# One nanobody against a ribbon-helix-helix protein, mutation by mutation

The target is a ribbon-helix-helix domain-containing protein from Rhodospirillales.

Target sequence: MSGHAGQVMQIRNVKINGRRTSIRLEPTLWDAIEDICRREGLGLDDLCNRVAAERPASNFTSSLRCWVVDYYRGTLAAA

Starting nanobody, numbered sequentially along the chain: DVQLQASGGGSVQAGGSLRLSCVASQNIDSFLTLGWYRQVPGSQRERVALINSRGIQYAGSVEGRFTISRDNAKNSIYLQMNNLKPEDSAVYYCRALSSTVYWGQGTQVTVSS

Predicted complex (target, then binder):
Amino acid sequence: MSGHAGQVMQIRNVKINGRRTSIRLEPTLWDAIEDICRREGLGLDDLCNRVAAERPASNFTSSLRCWVVDYYRGTLAAA
Amino acid sequence: DVQLQASGGGSVQAGGSLRLSCVASQNIDSFLTLGWYRQVPGSQRERVALINSRGIQYAGSVEGRFTISRDNAKNSIYLQMNNLKPEDSAVYYCRALSSTVYWGQGTQVTVSS
Repeated sequence: MSGHAGQVMQIRNVKINGRRTSIRLEPTLWDAIEDICRREGLGLDDLCNRVAAERPASNFTSSLRCWVVDYYRGTLAAA
Repeated sequence: DVQLQASGGGSVQAGGSLRLSCVASQNIDSFLTLGWYRQVPGSQRERVALINSRGIQYAGSVEGRFTISRDNAKNSIYLQMNNLKPEDSAVYYCRALSSTVYWGQGTQVTVSS
């Protein structure tokens, strides 16, 4: 039984450390990132530049995805 | 393992003032967002004030009465609360965002009419 639910990834360009960077993420993750930006009063570039600085890994998209998960886990744990 | 220690709560009459303080265990420049939240029993914590690289934001209900500030040398943020109203009674929490969300232990503010 093989079953993969593919999502159409969305690409957005963000200026990180003065360089244009293409980020490919699922629509659900872009929705989450926009929600976080709204909650924190930040722009996408603010968030991405900070994630890049705090999690200097070879795969930025993975770092960003993990950061989003950690954000919501921290928000829920406070309840 | 970030620790946030909030203080300065207490009881005041309506129209009074209080100043809350929050000391972080690390350099506050290392956070993406710092702020104050409050909670009444039975409700979710609500944002009161935030400070980040783009500036300061307040909840509409406190704008003009509350002022958030920071002192990097003391690793601290503050909330000056003026013209306090009974509706401001709550437990106030300082909060920091970096790799995850960190909460202080909260300090009670009680405003009597």

Every structure and every binding outcome described here is computed, not measured, so each effect on binding is a prediction.

## 1. S99T in CDR3

The first reference is the starting nanobody, and this variant carries S99T in CDR3. It ranks about level with the reference, which stays in place. In the reference, the backbone of S99 hydrogen-bonds to the target's E54 and R55; with T99, only the bond to R55 remains. Threonine adds little bulk, and the contact belongs to the backbone, which probably explains why so little changes.

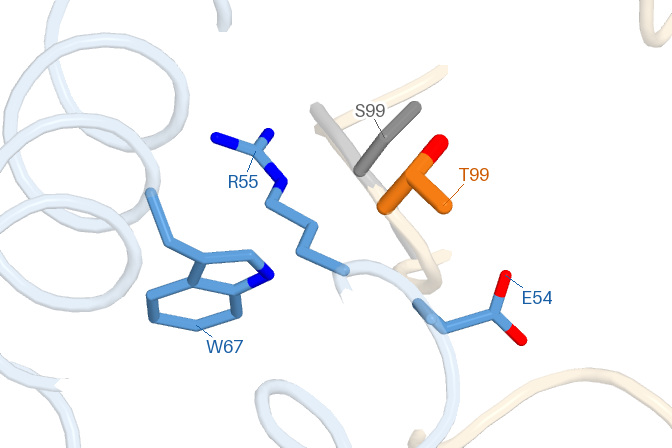
Close-up of S99T, with the old side chain in gray, the new one in orange and the target's E54, R55 and W67 in blue. Throughout, dashed lines are the polar contacts of just the one model drawn; the text follows the consensus of the predictions, so the two can differ.

## 2. T33I in CDR1

T33I changes a CDR1 residue of the same reference. The variant is expected to be a weaker binder, so the reference is kept. T33 hydrogen-bonds to the target's E40, a charged helix residue. The model gives no reliable placement for I33, so its own contacts can't be read. Still, isoleucine's side chain has no polar group to offer E40, which likely accounts for at least part of the loss.

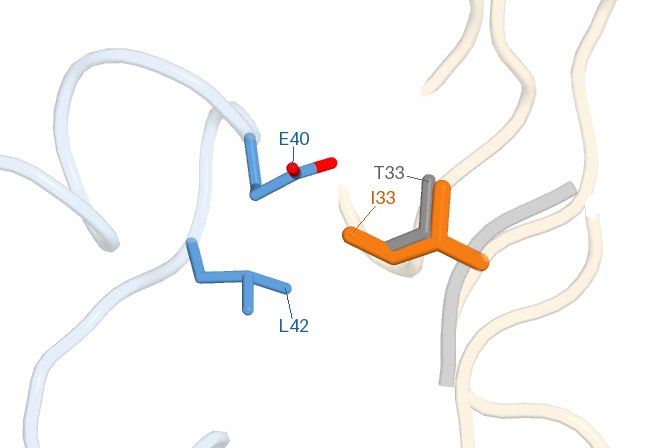
Close-up of T33I beside the target's E40 and L42.

## 3. L97Y and V101N in CDR3

Two CDR3 mutations come together here, L97Y and V101N. The variant ranks far lower, and the reference stands. L97 sits against the target's E40, W67 and Y71, while V101 lies against Y71 and G74. Neither replacement is placed confidently. Asparagine is a polar substitute for a greasy valine beside Y71, which may hurt, but the pair can't be separated, so neither mutation can be singled out.

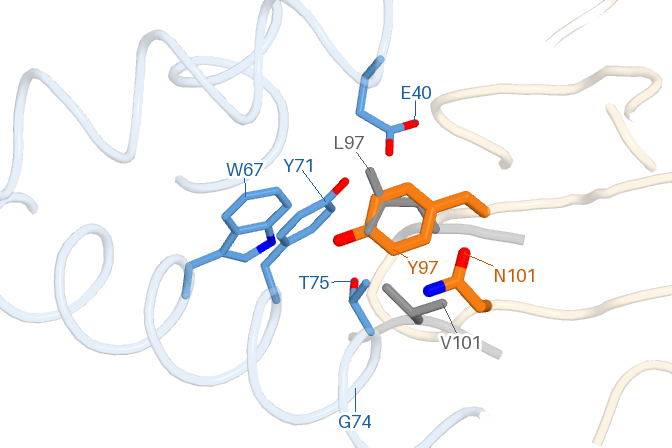
Close-up of L97Y and V101N near the target's E40, W67, Y71, G74 and T75.

## 4. R54G in CDR2 and L97H in CDR3

This variant joins R54G in CDR2 to L97H in CDR3. It is expected to be a much weaker binder, and the reference does not change. R54 forms salt bridges with the target's D45 and D46, and glycine has no side chain to replace them. L97 again starts out packed on E40, W67 and Y71, where histidine is more polar. The model settles on no dependable position for either new residue, and the two effects remain entangled.

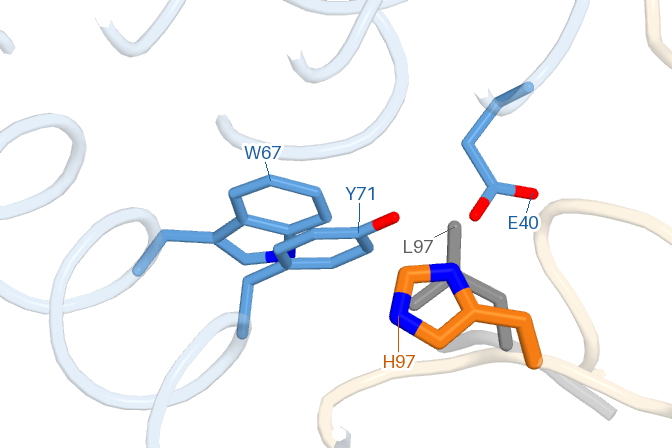
Close-up of L97H with the target's E40, W67 and Y71.

## 5. L32F in CDR1 and L97F in CDR3

Both mutations, L32F and L97F, swap leucine for phenylalanine. Together they make a variant that ranks lower, so the reference holds. L32 packs on the target's L42 and R50, and L97 on E40, W67 and Y71. Where the two new rings go is uncertain in the model. Both positions stay hydrophobic, so lost greasiness is not the explanation; the extra bulk of one ring or both may fit poorly, but this variant can't say which.

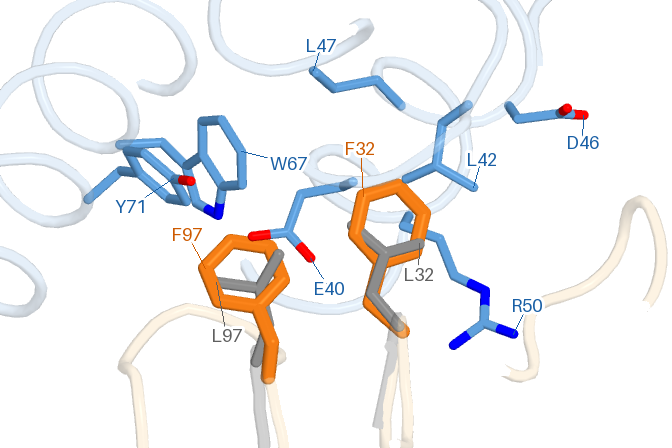
Close-up of L32F and L97F with the target's E40, L42, D46, L47, R50, W67 and Y71.

## 6. L32F in CDR1 and R54L in CDR2

L32F appears again, now paired with R54L and with L97 left intact. This variant is expected to be a stronger binder, and it becomes the new reference. F32 reaches a wider patch than L32 did, packing on the target's L47, R50, V51, E54 and W67. L54 gives up the salt bridges to D45 and D46 and packs on L42 instead. The backbone hydrogen bond from S30 to R50 also disappears. Larger hydrophobic contact probably outweighs these losses, although the two mutations share the credit.

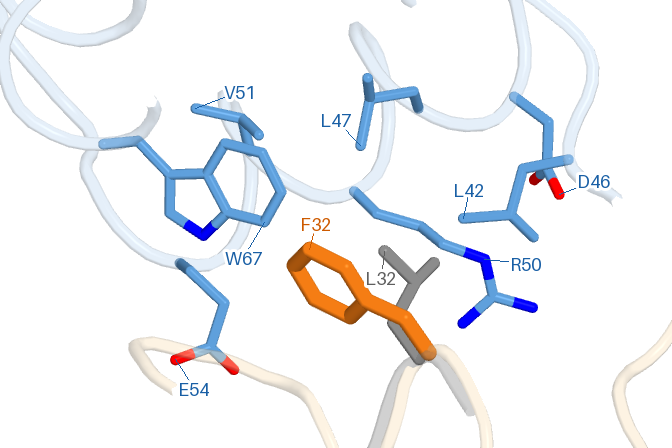
Close-up of L32F among the target's L42, D46, L47, R50, V51, E54 and W67.

## 7. F32L in CDR1 and T100R in CDR3

Against the new reference, F32L restores the original leucine while T100R places a long, charged side chain in CDR3. The variant ranks far lower and is not carried forward. L32 falls back to packing on the target's L42 and R50. T100 had hydrogen-bonded to the backbone of D70, whereas R100 finds no lasting contact. The backbone bond to R50 passes from F31 to S30. Leucine's smaller surface is a plausible part of the problem, but T100R may contribute too.

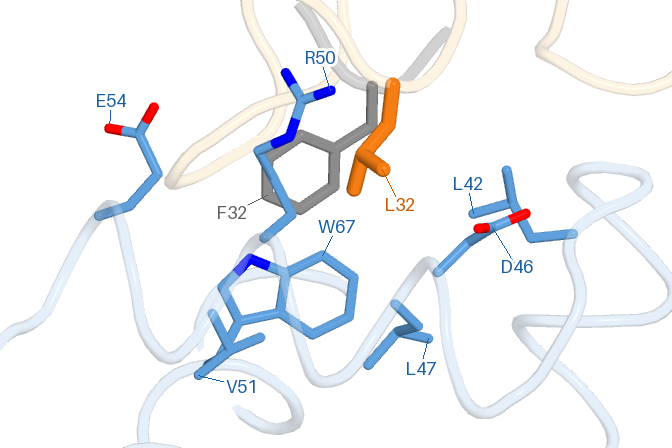
Close-up of F32L among the target's L42, D46, L47, R50, V51, E54 and W67.

## 8. L97V and V101K in CDR3

Here L97V shortens one CDR3 side chain and V101K puts a positive charge on another. The variant is expected to be a much weaker binder, leaving the reference unchanged. Before the change, L97 packs on the target's E40, W67 and Y71, and V101 on Y71 and G74. Neither V97 nor K101 has a trustworthy placement. A charged lysine seems a poor replacement for valine in a hydrophobic contact, though L97V could share the blame.

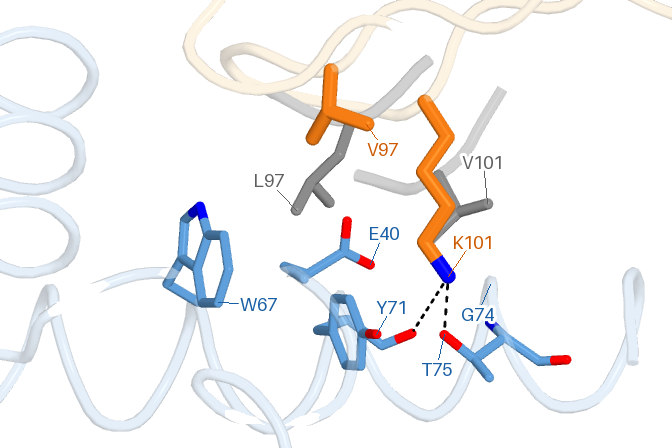
Close-up of L97V and V101K with the target's E40, W67, Y71, G74 and T75.

## 9. S30R in CDR1

S30R puts an arginine at a CDR1 position where serine only grazes the target's E54. The variant ranks about the same as the reference, which is retained. R30 does form a salt bridge with E54, an obvious match of opposite charges. Yet the new contact brings no predicted gain in this background, and the contacts alone do not show why.

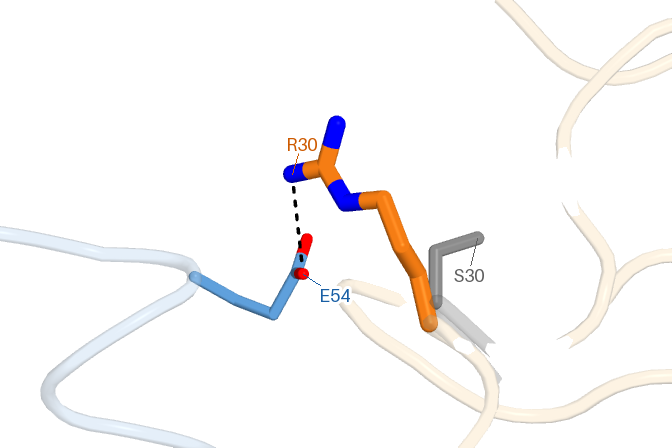
Close-up of S30R beside the target's E54.

## 10. S98Y in CDR3

S98Y exchanges a small CDR3 residue for a large aromatic one. It is expected to make a much weaker binder, so the reference stays. The backbone hydrogen bond from position 98 to the target's W67 survives, and Y98 also packs on E54. T100 gains packing on D70, but F32 loses its contact with E54. The bulky tyrosine may be crowding this part of the interface; an added contact is evidently no guarantee of a better rank.

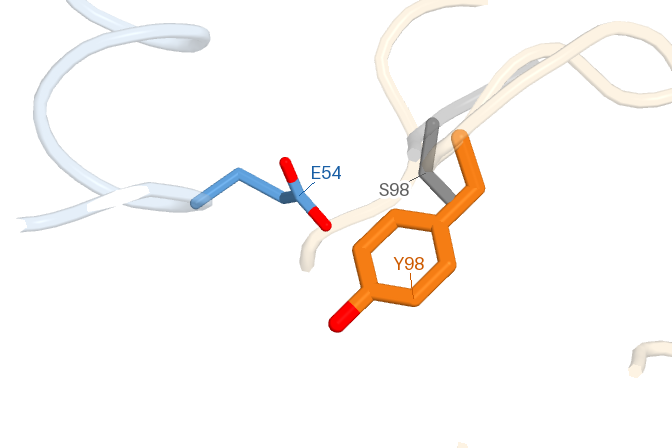
Close-up of S98Y near the target's E54.

## 11. S98G in CDR3

S98G goes the other way in size and removes the side chain altogether. This variant ranks higher and becomes the reference. G98 keeps the backbone hydrogen bond to the target's W67, as a residue without a side chain still can. Elsewhere, W103 gains a hydrogen bond to the backbone of G74, while T100 loses its bond to the backbone of D70. The likeliest reading is that the serine side chain was dispensable here.

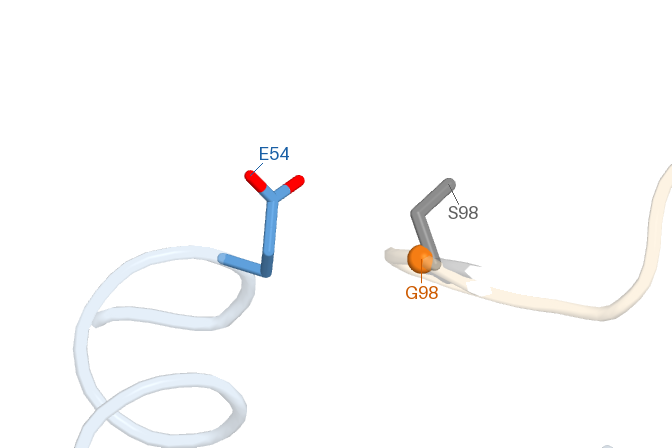
Close-up of S98G near the target's E54.

## 12. F32Y in CDR1 and L97M in CDR3

F32Y adds a hydroxyl to the CDR1 ring, and L97M replaces leucine with the more flexible methionine. The variant ranks far lower, and the reference is kept. The direct contacts don't explain this: Y32 retains all of F32's packing and adds hydrogen bonds to the target's E54 and the backbone of R50, while M97 still packs on E40, W67 and Y71. Around them, R45 loses its packing on A78 and W103 its bond to the backbone of G74. S53 trades R50 for D46, and S99 and T100 gain hydrogen bonds to E54 and the D70 backbone. Which mutation does the harm is unresolved.

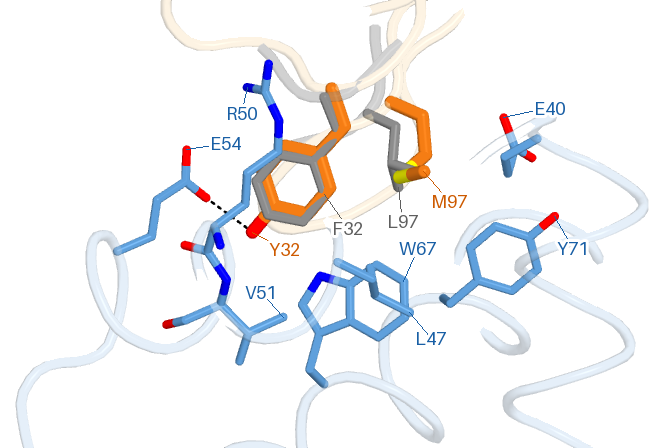
Close-up of F32Y and L97M with the target's E40, L47, R50, V51, E54, W67 and Y71.

## 13. S53G in CDR2 and T100S in CDR3

Two small residues become smaller still in S53G and T100S. Together they are expected to give a much weaker binder, so nothing is carried forward. S53 hydrogen-bonds to the target's R50, a contact that glycine cannot make with a side chain it lacks. T100 merely skims W67 and D70, and S100 skims D70 alone. The lost bond at position 53 is the clearer change, but the variant does not isolate it.

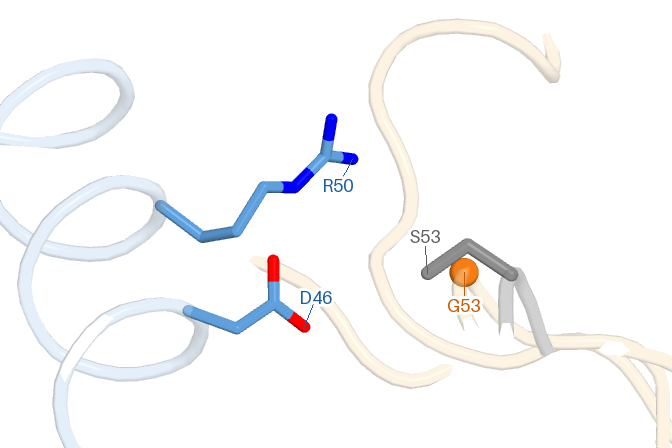
Close-up of S53G with the target's D46 and R50.

## 14. S30R in CDR1

S30R returns, this time on the reference that carries G98. Now the variant is expected to be a stronger binder, and it becomes the reference. As before, serine's faint touch on the target's E54 gives way to an arginine salt bridge. T33 also picks up packing on E40 and L42. Pairing opposite charges probably helps, but the same bridge formed earlier without a gain, so its value seems to depend on the surrounding design.

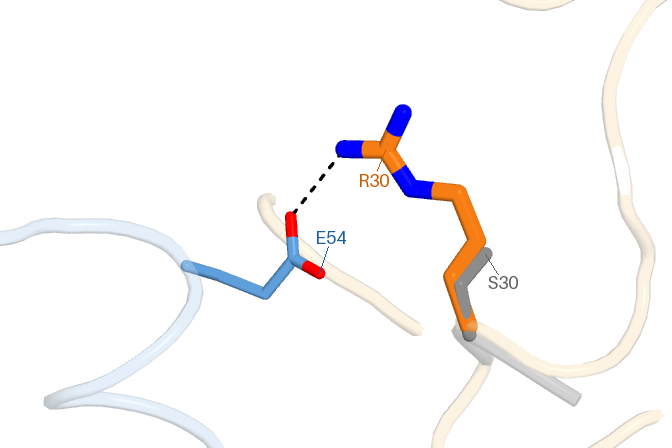
Close-up of S30R beside the target's E54 in the G98 background.

## 15. F32L in CDR1

F32L now stands alone, with no second mutation to confuse the reading. The variant ranks far lower, and the reference remains. F32 packs on the target's L42, L47, R50, V51, E54 and W67; L32 keeps only L42 and R50. R30 gains a backbone hydrogen bond to R50, which evidently does not compensate. Leucine's smaller hydrophobic surface is the probable cause.

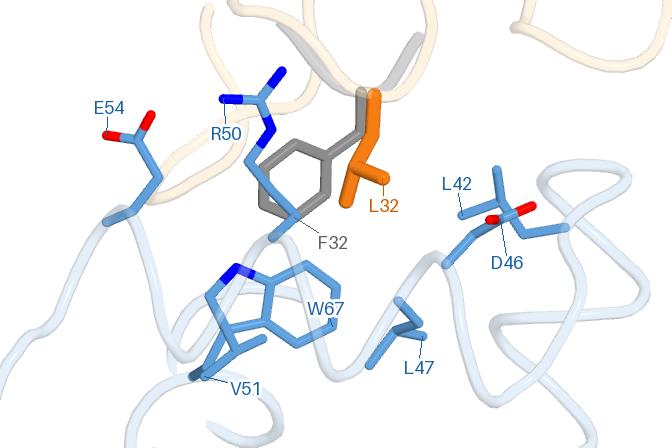
Close-up of F32L alone among the target's L42, D46, L47, R50, V51, E54 and W67.

## 16. T33S in CDR1 and N52S in CDR2

T33S and N52S each install a serine near the same stretch of target. The variant ranks higher and is the new reference. S33 keeps the hydrogen bond to the target's E40 but drops threonine's packing on E40 and L42. S52 keeps its hydrogen bonds to the backbone of E40 and G41 and now packs on G41. Nearby, L54 gains a backbone-to-backbone hydrogen bond with G41 and packs on G41 and L42. Smaller polar side chains may allow this closer fit, with credit shared between the two.

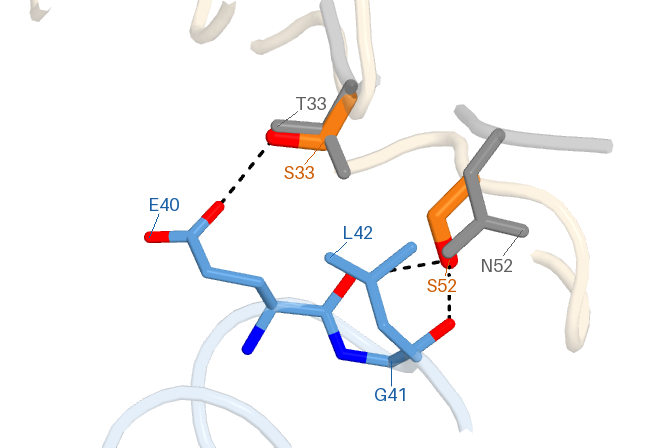
Close-up of T33S and N52S with the target's E40, G41 and L42.

## 17. R95K and S99V in CDR3

R95K preserves a positive charge, while S99V makes a polar position hydrophobic. The variant is expected to be a weaker binder, so the reference stays. K95 still forms the salt bridge with the target's E40. V99 packs on E54 and makes backbone hydrogen bonds to R55 and W67, where S99 had only the one to R55. On paper little is lost, so the listed contacts do not account for the drop, nor do they show which mutation matters.

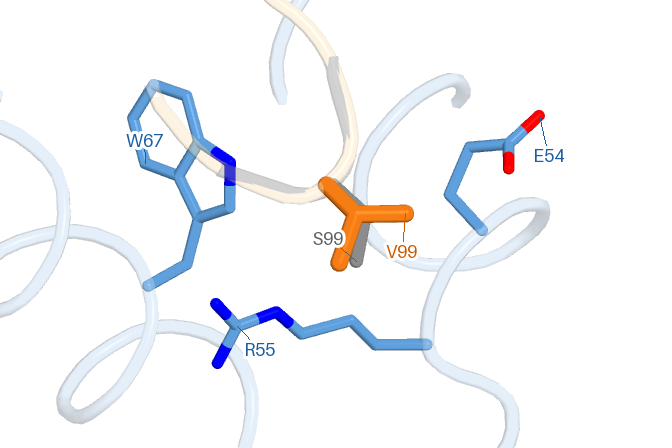
Close-up of S99V with the target's E54, R55 and W67.

## 18. F32L in CDR1 and G98S in CDR3

F32L and G98S put the starting residues back at two positions. The variant ranks far lower, and the reference is unchanged. L32 packs on the target's L42, L47 and R50 but loses V51, E54 and W67. S98 keeps the backbone bond to W67 and adds a hydrogen bond to E54, S99 packs on E54, and the backbone bond to R50 shifts from F31 to R30. The smaller leucine is a likely contributor, since F32L alone was also predicted to be costly; the share due to G98S is unknown.

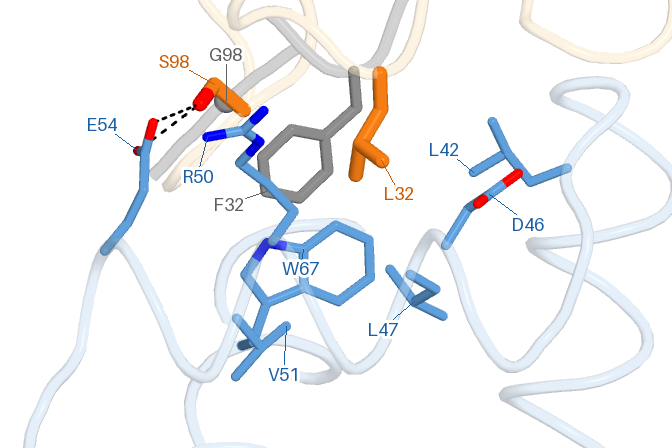
Close-up of F32L and G98S among the target's L42, D46, L47, R50, V51, E54 and W67.

## The final design

The best design is the variant with T33S and N52S, which also carries S30R, L32F, R54L and S98G. It is expected to be a far stronger binder than the starting nanobody, and its interface is modelled with confidence.

Final nanobody sequence: DVQLQASGGGSVQAGGSLRLSCVASQNIDRFFSLGWYRQVPGSQRERVALISSLGIQYAGSVEGRFTISRDNAKNSIYLQMNNLKPEDSAVYYCRALGSTVYWGQGTQVTVSS

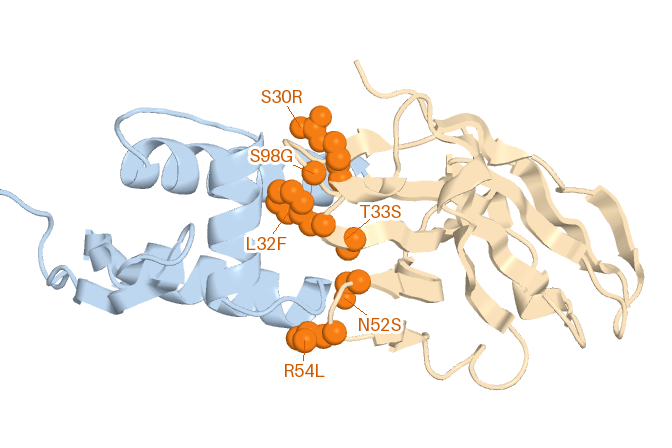
The whole final complex, with the target in pale blue, the binder in pale orange and the side chains that differ from the start as orange spheres.

## What this target wants from a binder

The predictions favor a large, purely hydrophobic ring at binder position 32, set against the target's L47, R50, V51, E54 and W67. Leucine there ranks far lower even as a lone change; tyrosine did poorly too, but only alongside L97M.

Position 33 favors a small hydroxyl side chain facing E40, and isoleucine is best avoided. Serine at 52 and leucine at 54 suit the G41 and L42 loop, though each arrived with a partner mutation. Position 98 favors glycine, whose backbone still reaches W67, and a bulky tyrosine there is predicted to be costly. Arginine at 30 can pair with E54, but its benefit depends on the background.

In CDR3, L97 against E40, W67 and Y71 and V101 against Y71 and G74 look worth keeping. Every variant that changed either ranks lower, but always with a second mutation, so the evidence is suggestive. The same caution applies to keeping R95, S53 and T100. Position 99 tolerates threonine, while valine is doubtful.

Above all, the predictions favor hydrophobic bulk where the target offers a broad surface and small residues where space seems tight. Extra contacts alone do not promise a better binder.